# Design review: a minibinder for a Macrococcus N-acetyltransferase

Target, an N-acetyltransferase from Macrococcus: MTYYIRKATYDDIAEIQEVAKVSWHETYEGIIPADIQNKFLNESYNEEMLKKRIDKSILLVATYDNNIVGFVNLSYLLEGNKSLLMAIYILKAYQGKRIGSKLLSEARSYIDTNTKEVTFEVEVEKENTSAIQFYQSKNFVINEEYVDYFYDYPLQTVKMTMRL

Starting binder, 66 residues: MPAFLFGSPRPSQRTYLFFFYLYLTDYYDDPAGEEERRREMRRAMEMDAKEVERALEALKEALRRR

Here is the predicted structure of the unmutated complex.
């Protein structure tokens, strides 16, 4: 029942890597070839990159019984008052418990939205309808659809934004 | 319905911009460099995915030489 959300530390890197790996495998099995998934995971979730993501962006973990069960990664404001939602991953056994909502709410609290209008942006694979529905429930709207190339592998992509 | 909450990142223009920003904040890590950092980021935001990837790799190389 009780989930604790906190900033990630370097000691969390191995568990974050495992959550990302499991979540990608479960989501993209049959959609993205395994070798392509591994290329992404190695580029985006290697130790050097995760240290920078911990130090230079908003990376929060959700814990249950001292285990990491999910995480969120949100950029600080980039030029143009834009914040990029890079990931919300939650292990399947812990989905449907509003952890994603709490992670997103906590992550957004690090961005000042009182003094200027901020755009939060996410990209979602088009066939991931449950993720799209989640973002729509958080007042994200679809802005654009396009084919994006993931290591030359085509993916149907939806860009969604929410302005605060 | 419970959602499998899977957003980015993927190796898109947006993903490489995020990585570029992370490395850029290490490269320009003092107040004197802030204006140049902002200029470089604005330029990168106008690039396509392959251009940002190349800029990222050049930046990583420049950091290694420090």
């Amino acid at each position: 029942m009780t989930y604790y959300i906190r900033k990630a530390t370097y000691d969390d890197i191995a568990e974050i890597q495992e959550v990302a790996k499991v979540s990608w495998h479960e989501t993209y099995e049959g959609i993205i070839p395994a070798d392509i998934q591994n290329k992404f995971l190695n580029e985006s979730y290697n130790e050097e990159m995760l240290k920078k993501r911990i130090d230079k962006s908003i990376l929060l973990v959700a814990t249950y019984d001292n285990n990491i069960v999910g995480f969120v990664n949100l950029s600080y404001l980039l030029e143009g008052n834009k914040s990029l939602l890079m990931a919300i991953y939650i292990l399947k056994a812990y989905q449907g418990k509003r952890i994603g909502s709490k992670l997103l709410s906590e992550a957004r609290s690090y961005i000042d939205t009182n003094t200027k209008e901020v755009t939060f942006e996410v990209e979602v694979e088009k066939e991931n309808t449950s993720a799209i529905q989640f973002y729509q429930s958080k007042n994200f709207v679809i802005n654009e659809e396009y084919v994006d190339y993931f290591y030359d592998y085509p993916l149907q992509t939806v860009k969604m934004t929410m302005r605060l | 319905m419970p959602a499998f909450l899977f957003g980015s990142p993927r190796p898109s223009q947006r993903t490489y911009l995020f990585f570029f920003y992370l490395y850029l904040t290490d490269y320009y890590d003092d107040p004197a460099g802030e204006e140049e950092r902002r200029r470089e980021m604005r330029r990168a935001m106008e690039m396509d995915a392959k251009e940002v990837e190349r800029a990222l790799e050049a930046l990583k190389e420049a950091l290694r030489r420090r």

The site spans a helical stretch of the target from F40 to K56, strands carrying L84, M86 and E121 to E123, and loops around L78 and Y151. The binder begins with a loop that runs past target E123 and Y151. Its helix 1 lies across the target's strands and helices, and its helix 2 meets target L78 and E79. All structures and binding effects described here are computed predictions, not measurements.

## Helix 2, the binder loop and the start of helix 1

The first design makes the substitution M45Q in helix 2, where the methionine rests against target E79. Predicted binding is much weaker than for the starting design. The glutamine finds no lasting contact, and the binder sits in a different pose, which suggests that the methionine helps position helix 2 in this sequence.

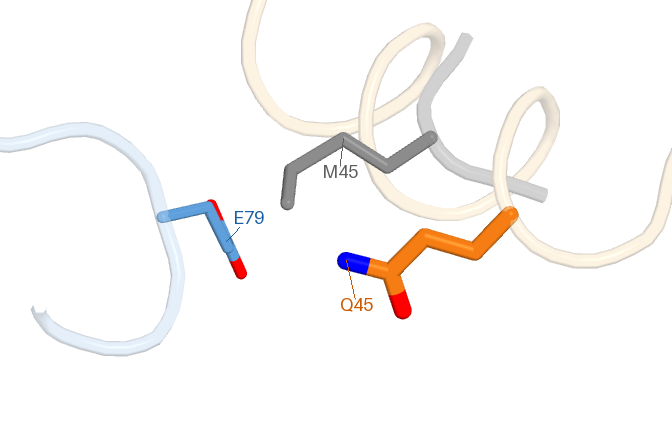
M45Q beside target E79, with the old side chain gray, the new one orange and target residues blue. Throughout, dashed lines are the polar contacts of just the one model drawn; the description keeps to bonds found in a majority of the models.

P9D/R14H/F19D/R38G reaches across the interface. Binder P9 grazes target W24 and F40, while binder R14 lies along target L84 and E121 to E123, pairing with E121. Binder F19 covers target E43, S44 and M49, and binder R38 forms a salt bridge with target E79. The design is a far poorer predicted binder, with no reliable pose. Lost salt bridges and new acids near target glutamates could both contribute.

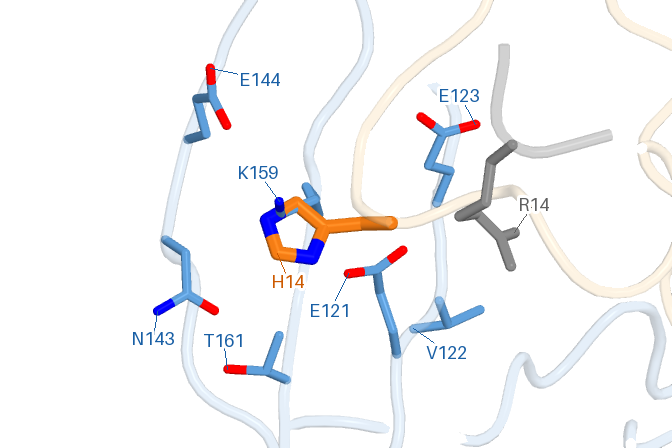
R14H laid onto the earlier pose, near target E121, V122, E123 and K159.

P9G changes only the loop proline, with its light contact to target W24 and F40. It is predicted to weaken binding greatly, and the binder can no longer be placed with confidence. Such slight contacts do not explain the loss; the flexibility of glycine may disorder a loop that proline restrains.

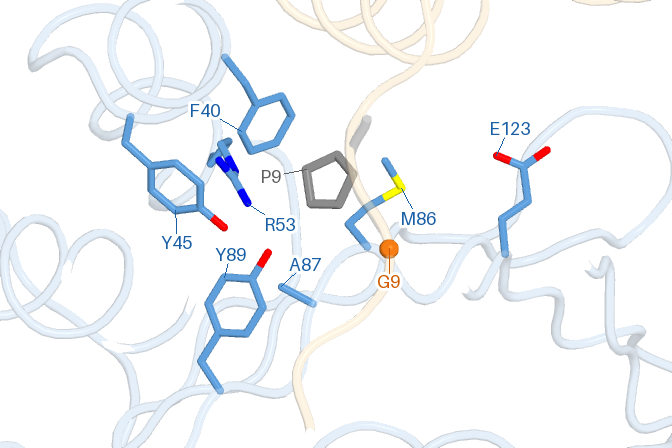
P9G overlaid on the earlier pose, with target F40, Y45, M86 and Y89.

G7I/P9K/R14K/F19R again replaces binder P9, R14 and F19, together with G7, which skims target M86, V122, E123 and Y135. This design is expected to be a much weaker binder than the start. No dependable pose emerges. Lysine preserves the charge at position 14, but the loop gains bulk and target M49 loses its aromatic partner, either of which might be costly.

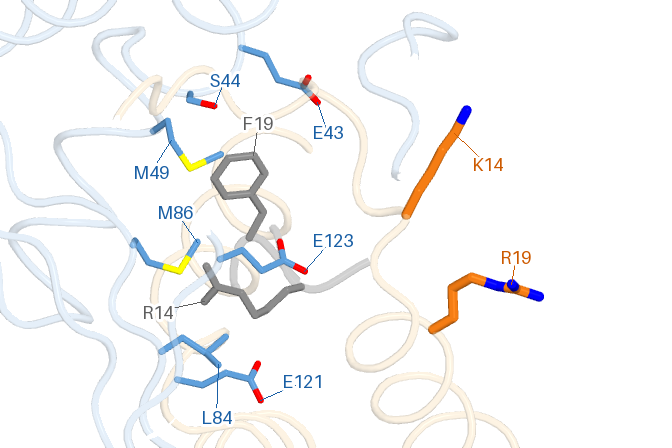
R14K and F19R laid onto the earlier pose, among target E43, M49, L84 and E121.

In L5Q/R14F/F19M/Y21F, changes at 14 and 19 accompany those at binder L5, which brushes target I88 and Y89, and binder Y21, which leans on target L78. The set is predicted to diminish binding sharply. The pose is uncertain, so the cause is unclear, but hydrophobic residues along helix 1 appear insufficient in themselves.

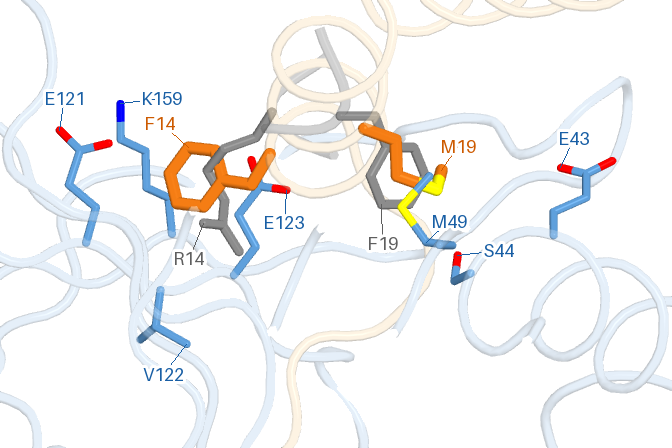
R14F and F19M with target E43, S44, M49 and E121 to E123.

S8A/R14I/F19V/Y21W alters the same helix 1 positions plus binder S8, whose backbone hydrogen bonds to that of target E123. Predicted binding is far weaker, without a convincing pose. Alanine could still make a backbone bond, so suspicion falls more on the β-branched isoleucine and valine, which suit helices poorly, or on the bulky tryptophan.

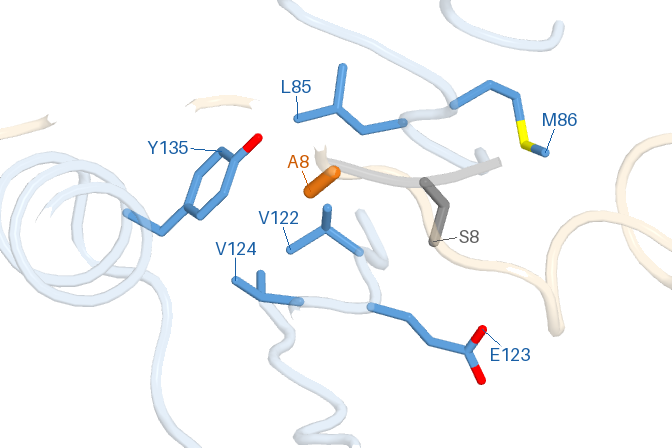
S8A overlaid on the earlier pose, near target M86, V122, E123 and Y135.

R14M/L59V replaces the arginine paired with target E121 and a helix 3 leucine that has no regular target contact. The result is a better predicted binder and becomes the best design so far. Binder M14 gives up the salt bridge, keeps the packing against target L84 and E121 to E123, and adds target M86. The pose shifts, and binder M45 reaches target K82. A flexible, nonpolar chain plausibly suits this partly hydrophobic strand surface, although its effect is not separated from that of L59V.

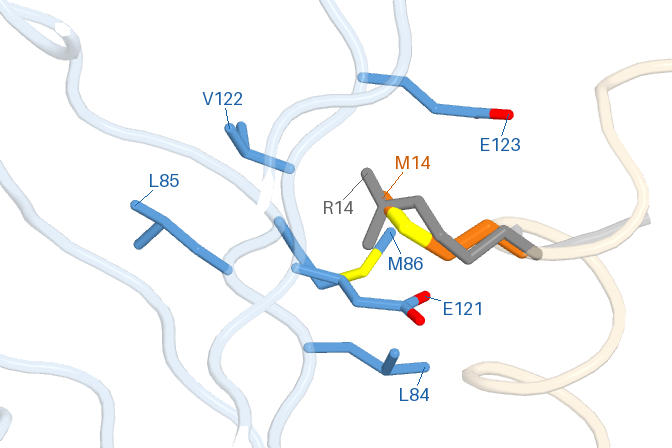
R14M against target L84, M86 and E121 to E123.

## The aromatic face of helix 1

With R14M/L59V carried forward, the next design adds R10I/S12Y/F18Q/M45V. Binder R10 skirts target Y149 to D152, and binder S12 hydrogen bonds to target E123. Binder F18 nestles among target R53, S57, S75 and M86, while binder M45 contacts target L78, E79 and K82. The combination is predicted to weaken binding severely and yields no trustworthy pose. Putting a polar amide in place of the F18 ring is one likely cost.

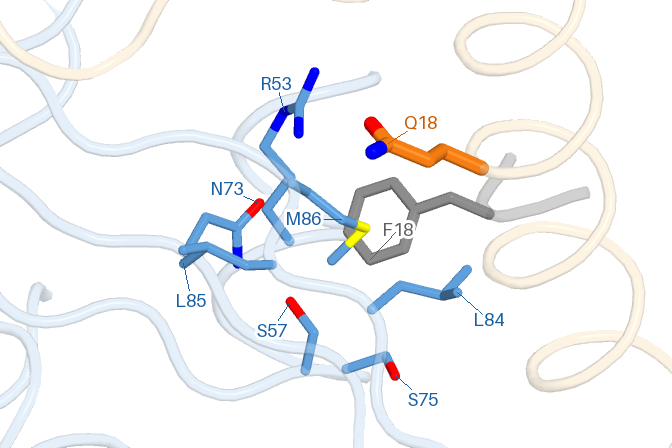
F18Q among target R53, S57, S75 and M86.

P9G/L17D/F18Y/Y23R changes binder F18 along with P9, now against target D152, and binder L17, which has no stable contact. It also replaces binder Y23, which hydrogen bonds to target E48 and covers target M49 and K52. This is a much poorer predicted binder than the best design so far, and its placement is unresolved. P9G is already damaging alone in the starting design, so the added hydroxyl at position 18 cannot be singled out.

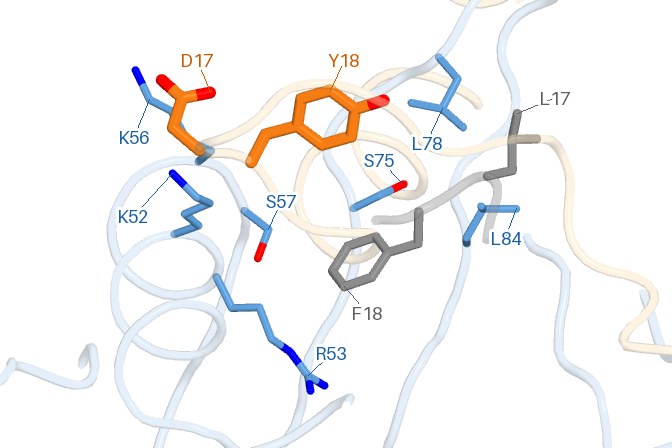
F18Y and L17D laid onto the earlier pose, with target R53, S57, S75, L78 and L84.

F6L/S8N/F18H/Y23Q makes the same aromatic positions, 18 and 23, more polar. In the loop, binder F6 and S8 lightly touch target Y149, and the serine also grazes target D152. Predicted binding is much weaker, and no pose is well supported. Histidine and glutamine probably offer too little nonpolar surface to target M86 and M49, though the loop changes may matter too.

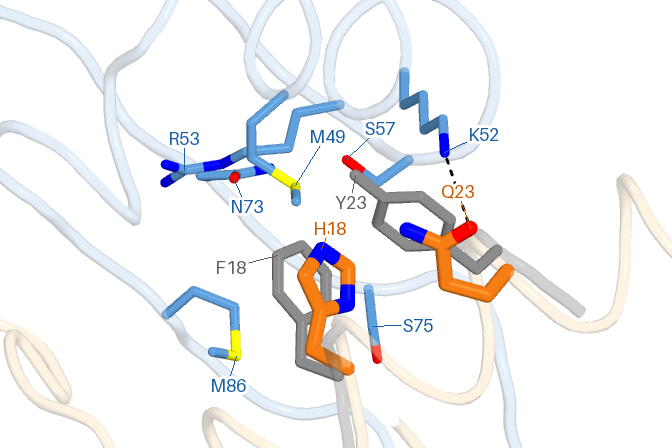
F18H and Y23Q near target M49, K52, R53, S75 and M86.

F18L/M41G exchanges the ring at 18 for an aliphatic chain and removes the helix 2 methionine lying on target L78 and E79. The pair is expected to give a far weaker binder. With no reliable pose, the reasons are tentative: leucine may underfill the space of the ring, and glycine both removes packing and tends to destabilize helices.

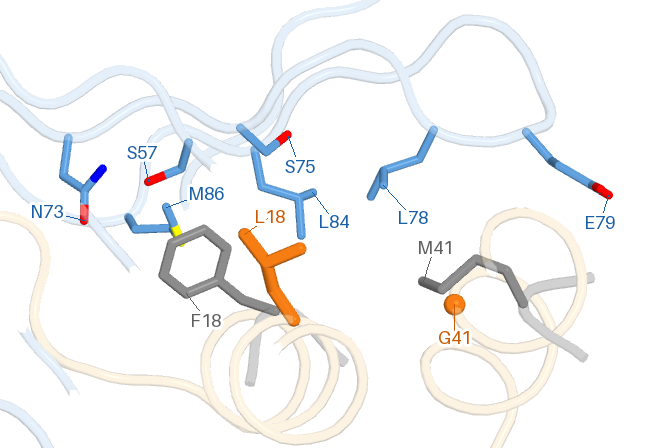
F18L and M41G with target S57, S75, L78, E79 and M86.

## The surfaces around target F40, E123 and M49

P11L replaces a loop proline that sits against target Y151. It is predicted to strengthen binding and joins R14M/L59V in the best design so far. The leucine touches both target Y151 and F40, while binder P9 loses its contact with target D152. A longer hydrophobic chain seems to bridge these aromatic residues better than proline does in this pose.

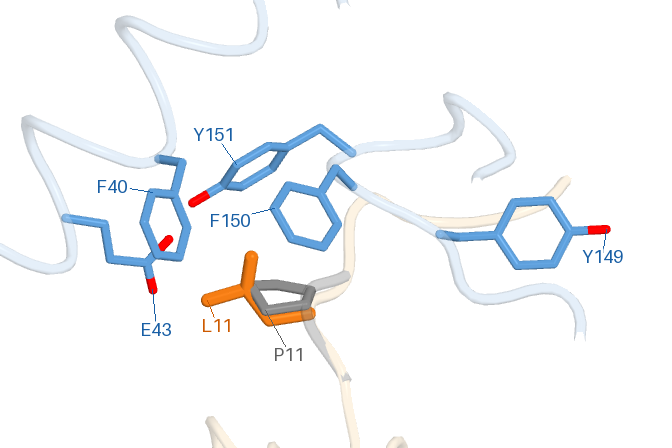
P11L beside target F40, F150 and Y151.

L11K puts a charged residue in place of that leucine between target F40 and Y151. The design is a far poorer predicted binder and has no settled pose. Taken with the proline and leucine results, this suggests that the aromatic patch prefers a nonpolar partner and poorly accommodates a charge.

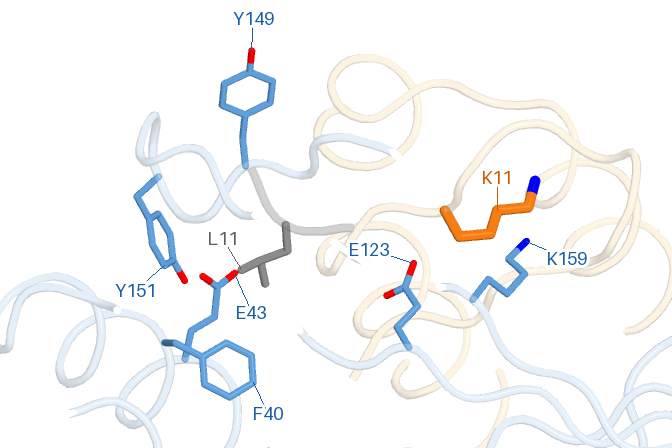
L11K overlaid on the earlier pose, near target F40, E43 and Y151.

S12H enlarges the neighboring serine, which hydrogen bonds to target E123. The substitution is predicted to diminish binding greatly. Histidine retains that hydrogen bond and packs against target E123 and D148, but the pose moves. Binder R10 loses its backbone bond to target Y151, and binder M41 leaves target L78. The ring apparently gains local contact at the expense of the wider fit.

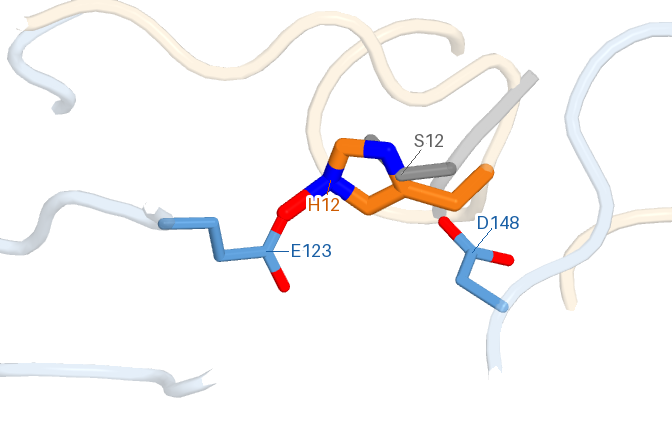
S12H with target E123 and D148.

Y23D swaps the helix 1 tyrosine lying over target M49 and K52 for a short acid. Predicted binding is far weaker, and the complex cannot be modelled with confidence. Aspartate might in principle pair with the lysine, but covering the methionine and the hydrocarbon part of the lysine with a ring appears to be worth more.

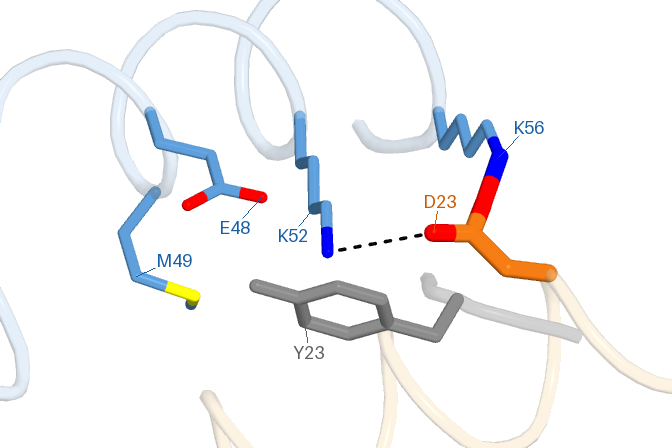
Y23D near target E48, M49, K52 and K56.

## The edges at target K56, E79 and D148

F4A/T25Q/D26Y/M45Q spans the loop and helices 1 and 2. Binder F4 has no persistent contact at this stage, and binder T25 just reaches target K56. Binder D26 forms salt bridges with target K52 and K56, and binder M45 lies against target L78, E79 and K82. Together the substitutions are predicted to boost binding, and all are carried forward.

Binder Q25 now rests on target K56 and hydrogen bonds to its backbone. Binder Y26 lies along target K52 and K56 and hydrogen bonds to target D55. Binder Q45 stays against target L78 and E79, bonding to the backbone of the latter. Elsewhere, binder L17 gains target L78 and L84, binder S12 gains target D148, and binder M41 loses target E79. The new packing and hydrogen bonds may outweigh the lost salt bridges, but no single substitution can take the credit. Since M45Q alone is harmful in the starting design, its effect probably depends on the surrounding sequence and pose.

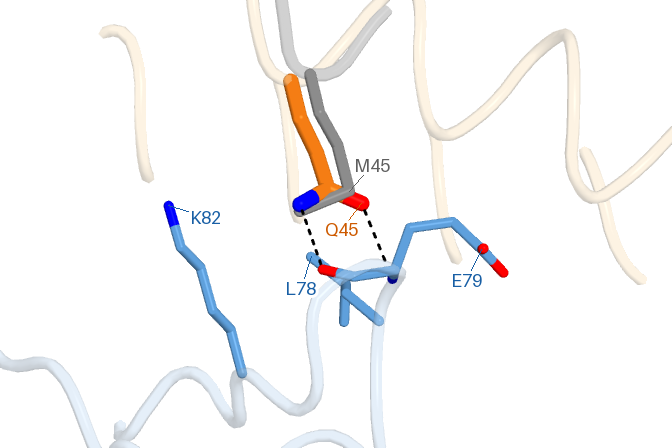
M45Q beside target L78, E79 and K82.

S12H/F18E changes the serine that meets target E123 and D148 and the phenylalanine enclosed by target R53, S57, S75 and M86. Compared with the best design so far, it is expected to be a much weaker binder. No credible pose is found. S12H is unfavorable alone in an earlier background, and partly burying a glutamate may add a penalty despite the nearby target arginine.

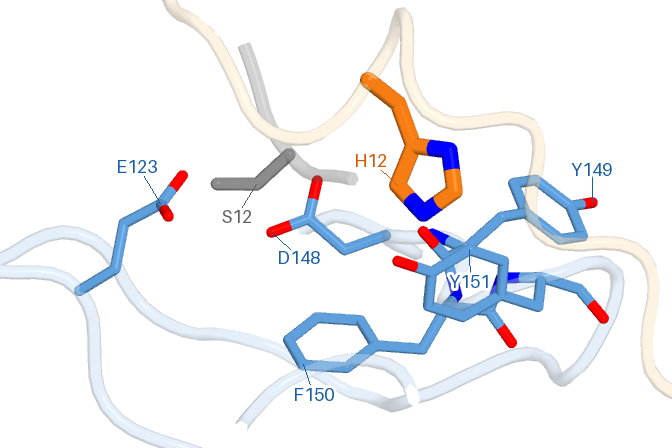
S12H laid onto the earlier pose, with target E123 and D148 to Y151.

P9F/S12H/Q25E/Y26D replaces the same serine, the proline that now brushes target Y149 and Y151, and the helix 1 pair engaging target K52, D55 and K56. Predicted binding is much weaker. Binder D26 recovers its salt bridges, but binder E25 lacks the backbone bond to target K56, and binder F9 finds no steady partner. Binder H12 bonds to target D148 instead of E123, the pose shifts, and binder R10 loses target E43 and Y151. As with S12H alone, a displaced loop is a plausible cause.

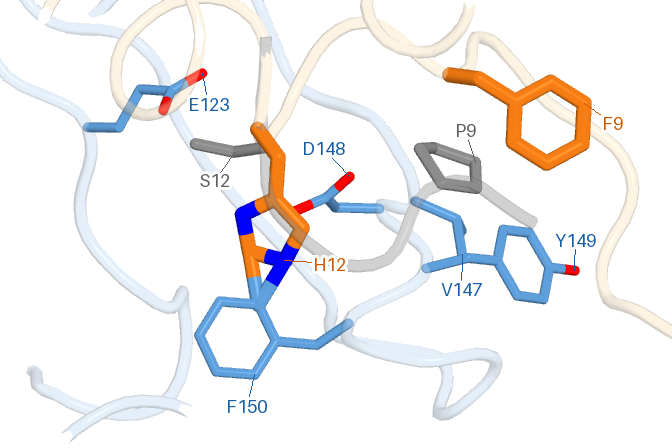
S12H and P9F near target E123, D148, Y149 and F150.

## The interface as a whole

The best design overall carries F4A/P11L/R14M/T25Q/D26Y/M45Q/L59V. It is a far better predicted binder than the start, and its interface is modelled with confidence.

Its sequence: MPAALFGSPRLSQMTYLFFFYLYLQYYYDDPAGEEERRREMRRAQEMDAKEVERALEAVKEALRRR

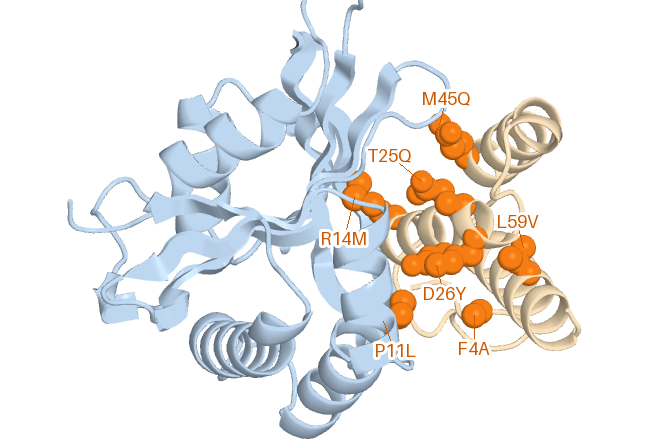
The whole complex, with the target pale blue, the binder pale orange and the side chains that differ from the start as orange spheres.

The predictions favor a largely hydrophobic face on helix 1. Methionine at binder position 14 covers target L84 and M86, F18 sits among target R53, S57, S75 and M86, and binder F19 and Y23 meet target M49. Binder L17 and Y21 extend this face to target L78. Every design that replaces F18 or F19 has much weaker predicted binding, though each carries other substitutions too.

In the binder loop, the predictions favor proline at 9, leucine at 11 against target F40 and Y151, and a small serine at 12 bonding to target E123. Binder R10 secures this stretch through target E43 and the backbone of target Y151. At the other edges, the favored design uses Q25 and Y26 around target K56, and binder R38, M41, R42 and Q45 around target L78 and E79, with the arginines matching the acid.

The clearest things to avoid, each predicted to weaken binding greatly as a single substitution, are glycine at 9, lysine at 11, histidine at 12 and aspartate at 23. Glutamine at 45 is supported only alongside its companion substitutions. More broadly, the predictions favor nonpolar packing and backbone hydrogen bonds that preserve the overall fit, and give little reason to trade them for extra charge pairs.